Researcher: How does an antibody grip a stretch of helix and loop crowded with carboxylates and glutamines, with only scattered hydrophobic side chains? The target is a SlyX family protein.

Target sequence: MARPNTRFELTVQDMDLIESALHTQKQALCDQLCEMTQPDEDLKSDLSDIQELLGRLHNQKEFYRPTTAPYVGG

Starting Fv: VH: QVQLVQSGAEVKKPGASVKVSCKASGYTNTFSHSNWMRQAPGQGLEWMGWISPLNGKTTYADKFQGRVTFTLDTSISTAYMELSRLRSDDTAVYYCARISRDTAGLEYWGQGTLVTVSS VL: DVVMTQSPLSLPVTLGQPASISCRSSQSLLLDDGNNDLHWYLQKPGQSPQLLIYLASNRVSGVPDRFSGSGSGTDFTLKISRVEAEDVGVYYCMQKLKGRRTFGQGTKLEIK

Computed backbone of the complex, before any changes:
């Protein structure tokens, strides 16, 4: 079976754009959930996925500091 | 005023594929998942899976894994279900459905699309 | 997957009399917020299913109050206090846990 590409080369500027887009989508999803009388459990799971990804991206970007911080690669 | 409108009835031969569309209008829950069900003549409802308009993520019921594919065209608010390698027991009415913001249940259903598989 | 078992599968009822439909799940449907993720549908002849009861006991707007849902955990009941001709059709329970859905087999309600 063919494997999907799981490796991407991204600049810090690319990561900033990706994080900005994810924050925008996070806000839109939160807005929809707040309008629901009965919050959709599927959307809550989608929101959790976005929040987890944002956390991982932030942590990995934070550890890319070559001179003073410990490196923790992912 | 929410309306899910599905494509028309189809007649297919065994081994072929079918693609059913489901266009949403008046629907404000943009990110809510698009669900697909089917119902063979005289039989009960059977959930096939869903697709997320947020990221295209899909979940397929085990019975259909490997034969069904869900896709979206968000620019025209339309979901698609494609079922391949059709057999006579795939003859059924196929439904799309979506959740409302007022309930936790599947409140909005398409009118159904009859797919007949015969030689 | 969560298995949903309905009983009876065929329910002939005299007009004006009560009806009761049971739905049992293979796993608890209780959510963290205290709701049960169990929903009831009616499919009238020739129509798409319509949602009657959501989260075990809440009537959808416009559903007559002769319909009521109850139960918790694994055992749920839909009751119709006085059956009318318009109630004819097939009733389904459905669960929505963890991104998956399962319907019961259906209960066909008919007037005797």
């Amino acid at each position: 079976m063919a494997r999907p590409n799981t490796r991407f080369e991204l600049t810090v500027q690319d990561m900033d754009l990706i994080e900005s887009a994810l924050h925008t989508q996070k806000q839109a999803l939160c807005d929809q959930l707040c309008e629901m009388t009965q919050p959709d459990e599927d959307l809550k799971s989608d929101l959790s996925d976005i929040q987890e990804l944002l956390g991982r991206l932030h942590n990995q970007k934070e550890f890319y500091r070559p001179t003073t911080a410990p490196y923790v690669g992912g | 005023q929410v309306q899910l409108v599905q494509s028309g009835a189809e007649v297919k031969k065994p081994g072929a594929s079918v693609k059913v569309s489901c266009k949403a209008s008046g629907y404000t829950n943009t990110f809510s998942h698009s669900n697909w069900m089917r119902q063979a003549p005289g039989q009960g409802l059977e959930w096939m899976g869903w697709i997320s308009p947020l990221n295209g993520k899909t979940t397929y019921a085990d019975k259909f894994q490997g034969r069904v594919t869900f896709t979206l065209d968000t620019s025209i608010s339309t979901a698609y279900m494609e079922l391949s390698r059709l057999r006579s027991d795939d003859t059924a009415v196929y439904y799309c459905a979506r959740i409302s913001r007022d309930t936790a249940g599947l409140e909005y259903w398409g009118q159904g699309t009859l797919v007949t598989v015969s030689s | 997957d969560v298995v949903m078992t309905q009983s009876p599968l065929s329910l002939p009822v005299t007009l004006g009399q009560p009806a009761s439909i049971s739905c049992r799940s293979s796993q608890s449907l209780l959510l963290d917020d205290g709701n049960n993720d169990l929903h009831w549908y009616l499919q009238k002849p020739g129509q798409s299913p319509q949602l009657l009861i959501y989260l075990a006991s809440n009537r959808v707007s416009g559903v007559p109050d002769r319909f009521s849902g109850s139960g918790s955990g694994t055992d749920f009941t839909l009751k119709i206090s006085r059956v009318e001709a318009e109630d004819v059709g097939v009733y389904y329970c459905m669960q929505k846990l963890k991104g998956r859905r399962t319907f019961g087999q259906g209960t066909k309600l008919e007037i005797k």

Modeller: Every structure and outcome here is computed, and none is measured. Numbering runs sequentially along each chain. Antibody residues are marked heavy or light, and the rest are the target's.

Initially, heavy Phe31 lies against Ala28, Leu29 and Gln32, while heavy His33 meets Asp42 and Asp46. Heavy Arg101 rests on Met36 and makes a backbone hydrogen bond with Thr37.

Researcher: Taking that as the working design, what does heavy H33R+R101L do?

Modeller: It is predicted to be harmless, with no gain. Heavy Arg33 replaces the hydrogen bond to Asp46 with a salt bridge. Heavy Leu101 keeps the Met36 and Thr37 contacts and adds Gln32. Light Lys96 also pairs with Asp40.

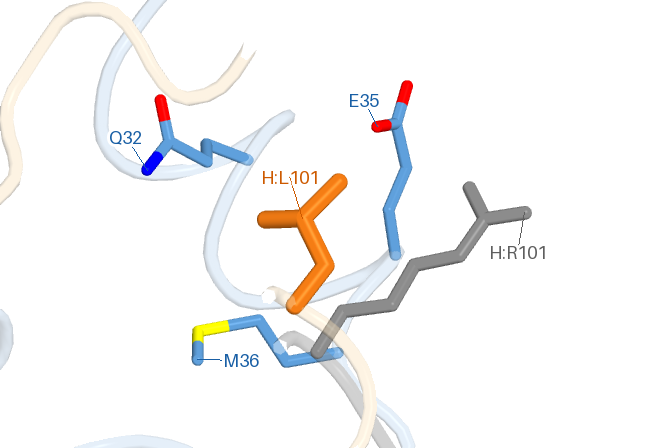
Heavy R101L near target Gln32, Glu35 and Met36, with the old side chain gray, the new orange and target residues blue. These views use one predicted model apiece and draw its polar contacts as dashes; the discussion ignores those that don't recur across predictions.

Researcher: And heavy S32D+H33G?

Modeller: It scores far below the working design, with no reliable pose. Glycine removes the ring that met Asp42 and Asp46, while aspartate puts negative charge where heavy Ser32 grazed Asp40. Either could be responsible.

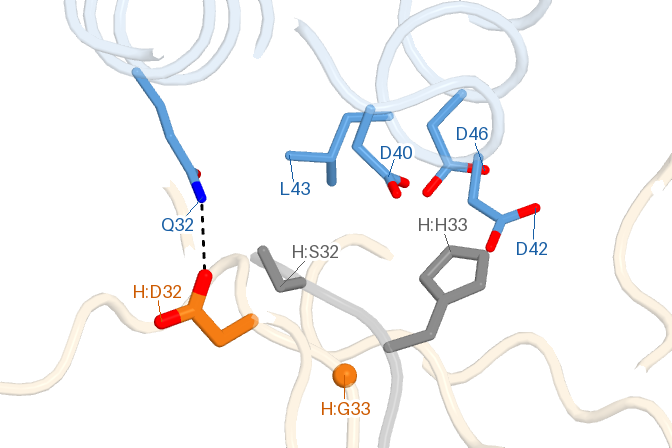
Heavy S32D+H33G with target Gln32, Asp40, Asp42, Leu43 and Asp46.

Researcher: What about heavy S52F+D102R?

Modeller: Predicted affinity is lower. Heavy Ser52 only brushed Asp46, and heavy Asp102 skimmed Thr37 and Gln38. The larger replacements may not fit, but their placement is too uncertain to tell.

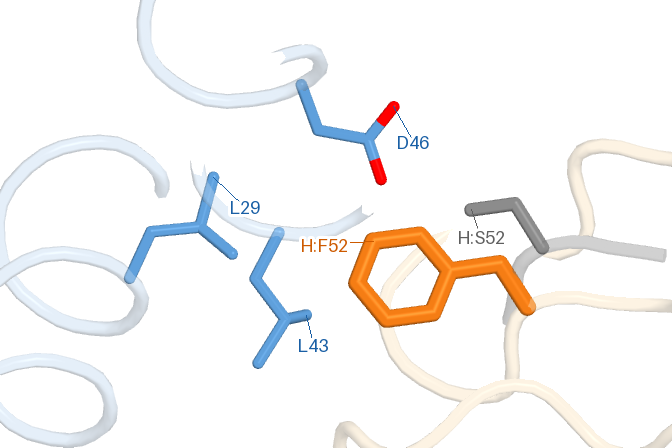
Heavy S52F with target Leu29, Leu43 and Asp46.

Researcher: How does heavy R101W fare?

Modeller: It underperforms in silico. Tryptophan lies against Gln32 and Glu35, giving up Met36 and the Thr37 backbone bond. Heavy Phe31 also loses its backbone hydrogen bond to Gln32, suggesting that the bulky ring disturbs its neighbours.

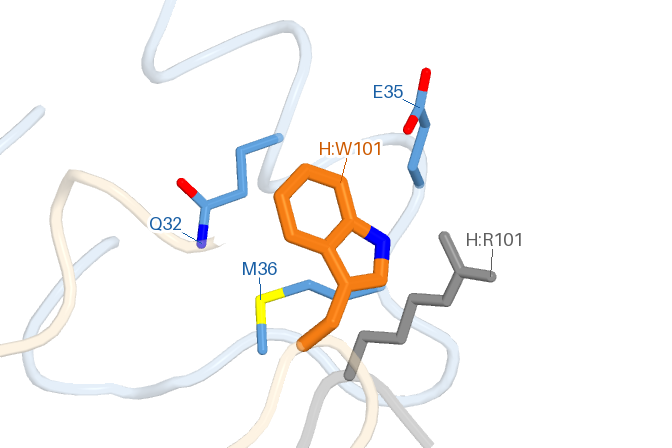
Heavy R101W with target Gln32, Glu35 and Met36.

Researcher: And heavy R101M+D102E?

Modeller: Predicted affinity is about unchanged. Flexible methionine preserves the Met36 and Thr37 contacts and reaches Gln32 and Glu35. Heavy Glu102 stays peripheral, like the aspartate before it.

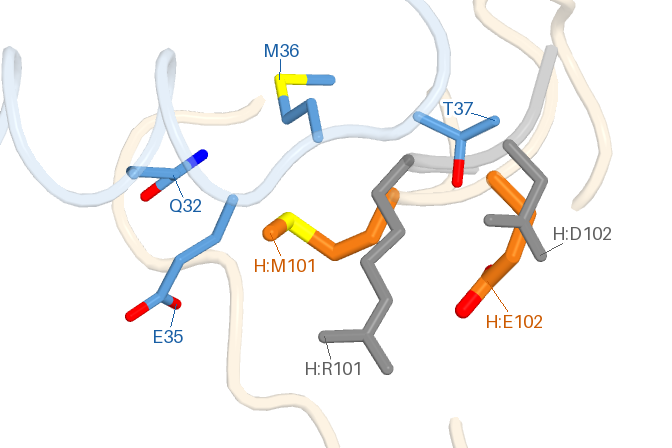
Heavy R101M+D102E with target Gln32, Glu35, Met36 and Thr37.

Researcher: What comes of heavy K57N+I99L?

Modeller: The pair is predicted to be harmful. Heavy Lys57's salt bridge with Asp49 disappears, while heavy Leu99 sits against Asp40 as isoleucine did. The lost charge pair is a plausible cause, though this trial cannot separate the swaps.

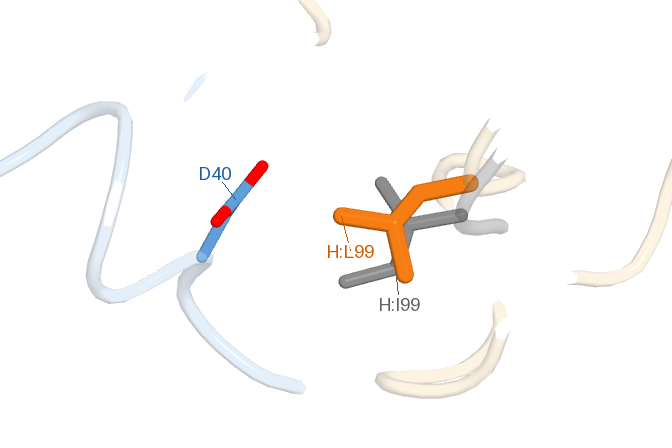
Heavy I99L with target Asp40.

Researcher: And heavy D102S?

Modeller: It scores level with the working design. Serine, like aspartate, makes only glancing contact around Thr37. Heavy Phe31 loses its hold on Gln32, and heavy Arg101 leaves Met36. New contacts may compensate: heavy Ile99 reaches Leu43, and light Lys96 pairs with Asp40.

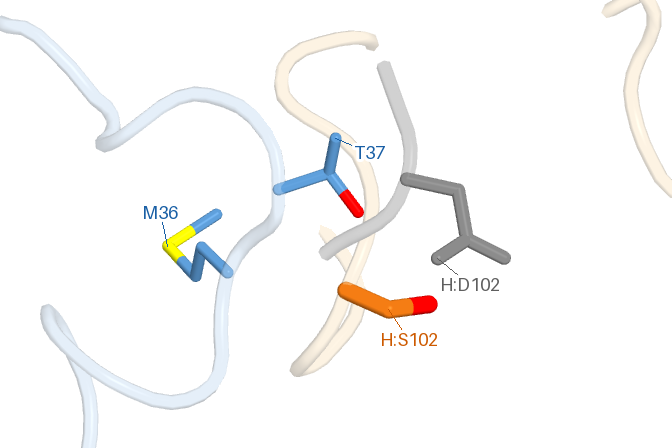
Heavy D102S with target Met36 and Thr37.

Researcher: What does heavy R101V do?

Modeller: It lowers predicted affinity. The Thr37 backbone bond survives, but the Met36 packing goes, as does heavy Phe31's bond to Gln32. Valine is probably too short for this position.

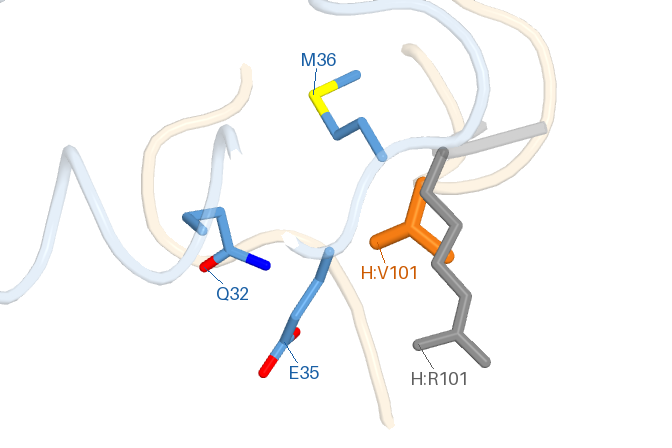
Heavy R101V with target Gln32, Glu35 and Met36.

Researcher: And heavy R101K?

Modeller: This swap is predicted to be harmless. Lysine, also long and positive, reproduces arginine's contacts with Met36 and Thr37. The working design is still the starting one.

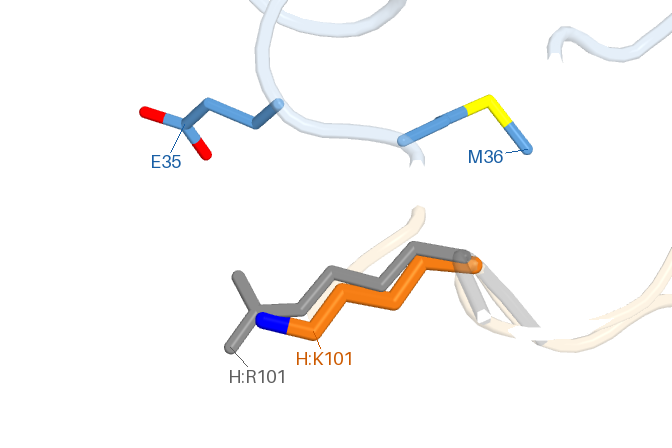
Heavy R101K with target Glu35 and Met36.

Researcher: How about heavy H33D + light G99I?

Modeller: Predicted affinity is far lower, and no dependable pose emerges. Aspartate in place of histidine would probably repel Asp42 and Asp46. Isoleucine might also crowd the spot where light Gly99 just reached Asp42, so neither swap alone takes the blame.

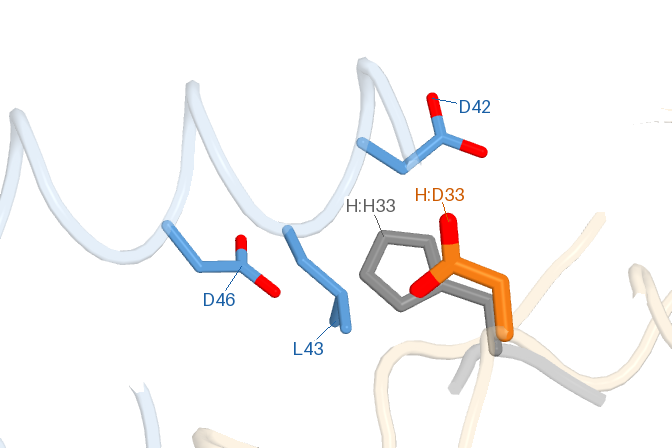
Heavy H33D, laid onto the earlier design's pose, with target Asp42, Leu43 and Asp46.

Researcher: And heavy R101F+T103G?

Modeller: It scores below the working design. Phenylalanine only grazes Met36 and lacks the Thr37 backbone bond, and heavy Phe31 again loses its bond to Gln32. Heavy position 103 stays marginal near Gln38. The resemblance to tryptophan points to the ring, although glycine could also loosen the loop.

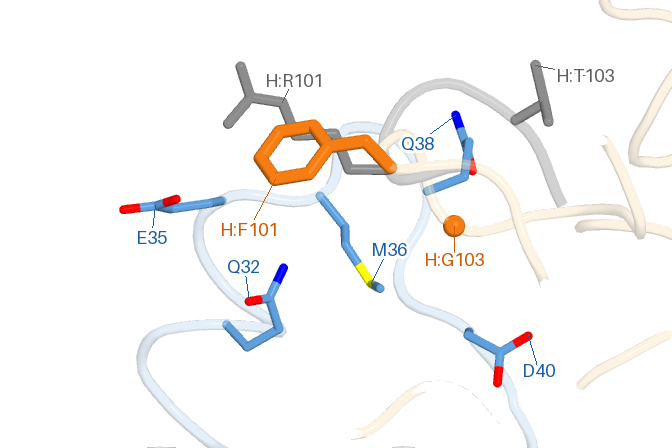
Heavy R101F+T103G with target Gln32, Glu35, Met36, Gln38 and Asp40.

Researcher: What about heavy R101M alone?

Modeller: It performs much like the working design in silico. Methionine again holds Met36 and Thr37 while adding Gln32 and Glu35, so positive charge appears dispensable here.

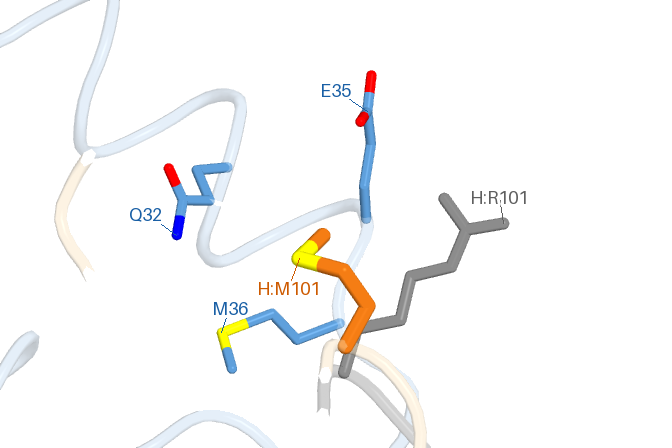
Heavy R101M with target Gln32, Glu35 and Met36.

Researcher: And heavy R101K + light L55R?

Modeller: The pair outperforms the working design in silico, and both swaps carry forward. Light Leu55 simply leaned on Gln38, whereas arginine hydrogen-bonds to Gln38 and the Pro39 backbone. Heavy Lys101 keeps Met36 and Thr37 and forms a salt bridge with Glu35. Heavy Ala104 settles against Gln38 and Asp40, and light Lys96 pairs with Asp40.

Since heavy R101K alone changes little, light Arg55 probably drives the gain, perhaps with the lysine's help. Its hydrogen-bond donors suit a loop with exposed oxygens.

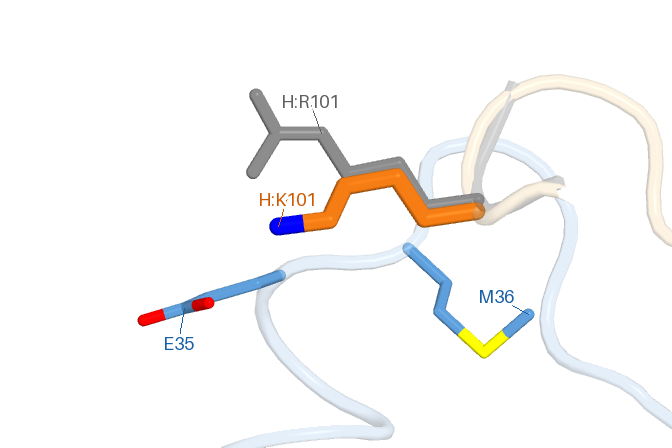
Heavy R101K with target Glu35 and Met36.

Researcher: What does heavy H33Y do?

Modeller: It is predicted to be helpful and joins the working design. Tyrosine retains histidine's Asp42 contact and Asp46 hydrogen bond, and also packs against Asp46. The larger ring seems to cover this acidic patch more fully. Nearby, heavy Leu54 gains a backbone bond to Gln25 but leaves Ile50.

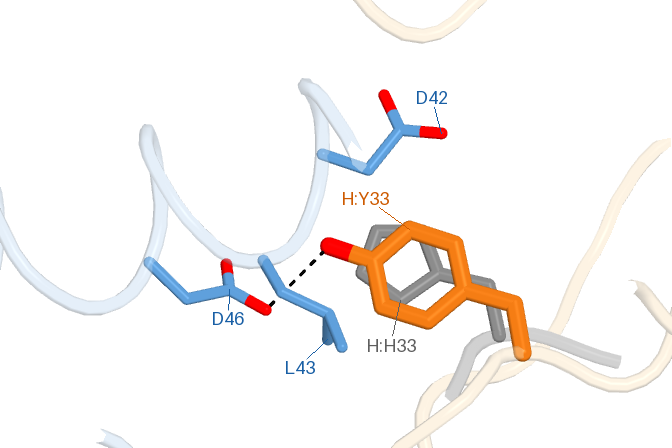
Heavy H33Y with target Asp42, Leu43 and Asp46.

Researcher: And heavy N29L?

Modeller: Predicted affinity is higher, so the swap is kept. Asparagine hydrogen-bonded to Gln32, whereas leucine nestles against Gln32 and Met36. Covering methionine's nonpolar surface plausibly outweighs losing both that bond and heavy Leu54's bond to Gln25.

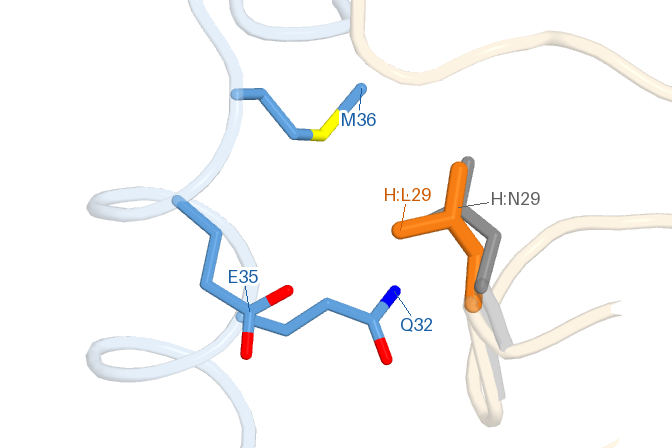
Heavy N29L with target Gln32, Glu35 and Met36.

Researcher: Which design is best overall?

Modeller: The one carrying heavy N29L+H33Y+R101K and light L55R. It scores far above the start, though its interface is predicted with only moderate confidence.

Final sequence: VH: QVQLVQSGAEVKKPGASVKVSCKASGYTLTFSYSNWMRQAPGQGLEWMGWISPLNGKTTYADKFQGRVTFTLDTSISTAYMELSRLRSDDTAVYYCARISKDTAGLEYWGQGTLVTVSS VL: DVVMTQSPLSLPVTLGQPASISCRSSQSLLLDDGNNDLHWYLQKPGQSPQLLIYRASNRVSGVPDRFSGSGSGTDFTLKISRVEAEDVGVYYCMQKLKGRRTFGQGTKLEIK

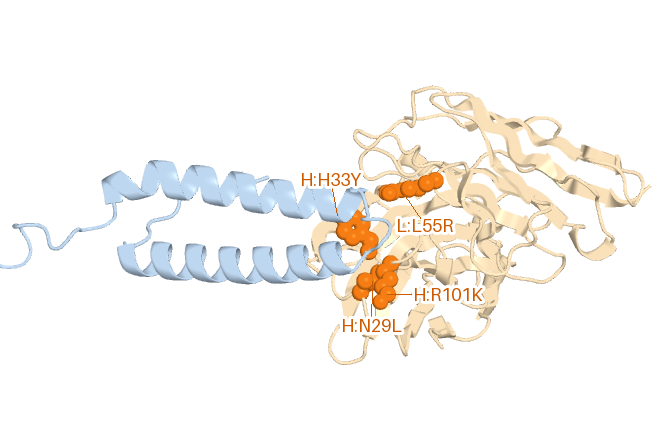
The whole final complex, with the target pale blue, the binder pale orange and side chains that differ from the start as orange spheres.

Researcher: So what does this target want from a binder?

Modeller: The predictions favor hydrophobic cover around Gln32 and Met36, supplied by heavy Leu29 and heavy Phe31. Heavy position 101 suits a flexible side chain that reaches Met36 while its backbone bonds to Thr37. Arginine, lysine, methionine and leucine all appear acceptable, while valine and aromatic rings are disfavored.

The polar surface calls for hydrogen-bond donors: heavy Tyr33 at Asp46, and light Arg55 at Gln38 and Pro39. Light Lys96 and light Arg101 counter the charge around Asp40 and Asp42, although the Asp40 salt bridge also appears in poorer designs and is not sufficient alone.

On the less direct evidence of paired swaps, the predictions favor keeping heavy Lys57. They also argue against acids at heavy 32 and 33, glycine at heavy 33, and added bulk at heavy 52 or light 99.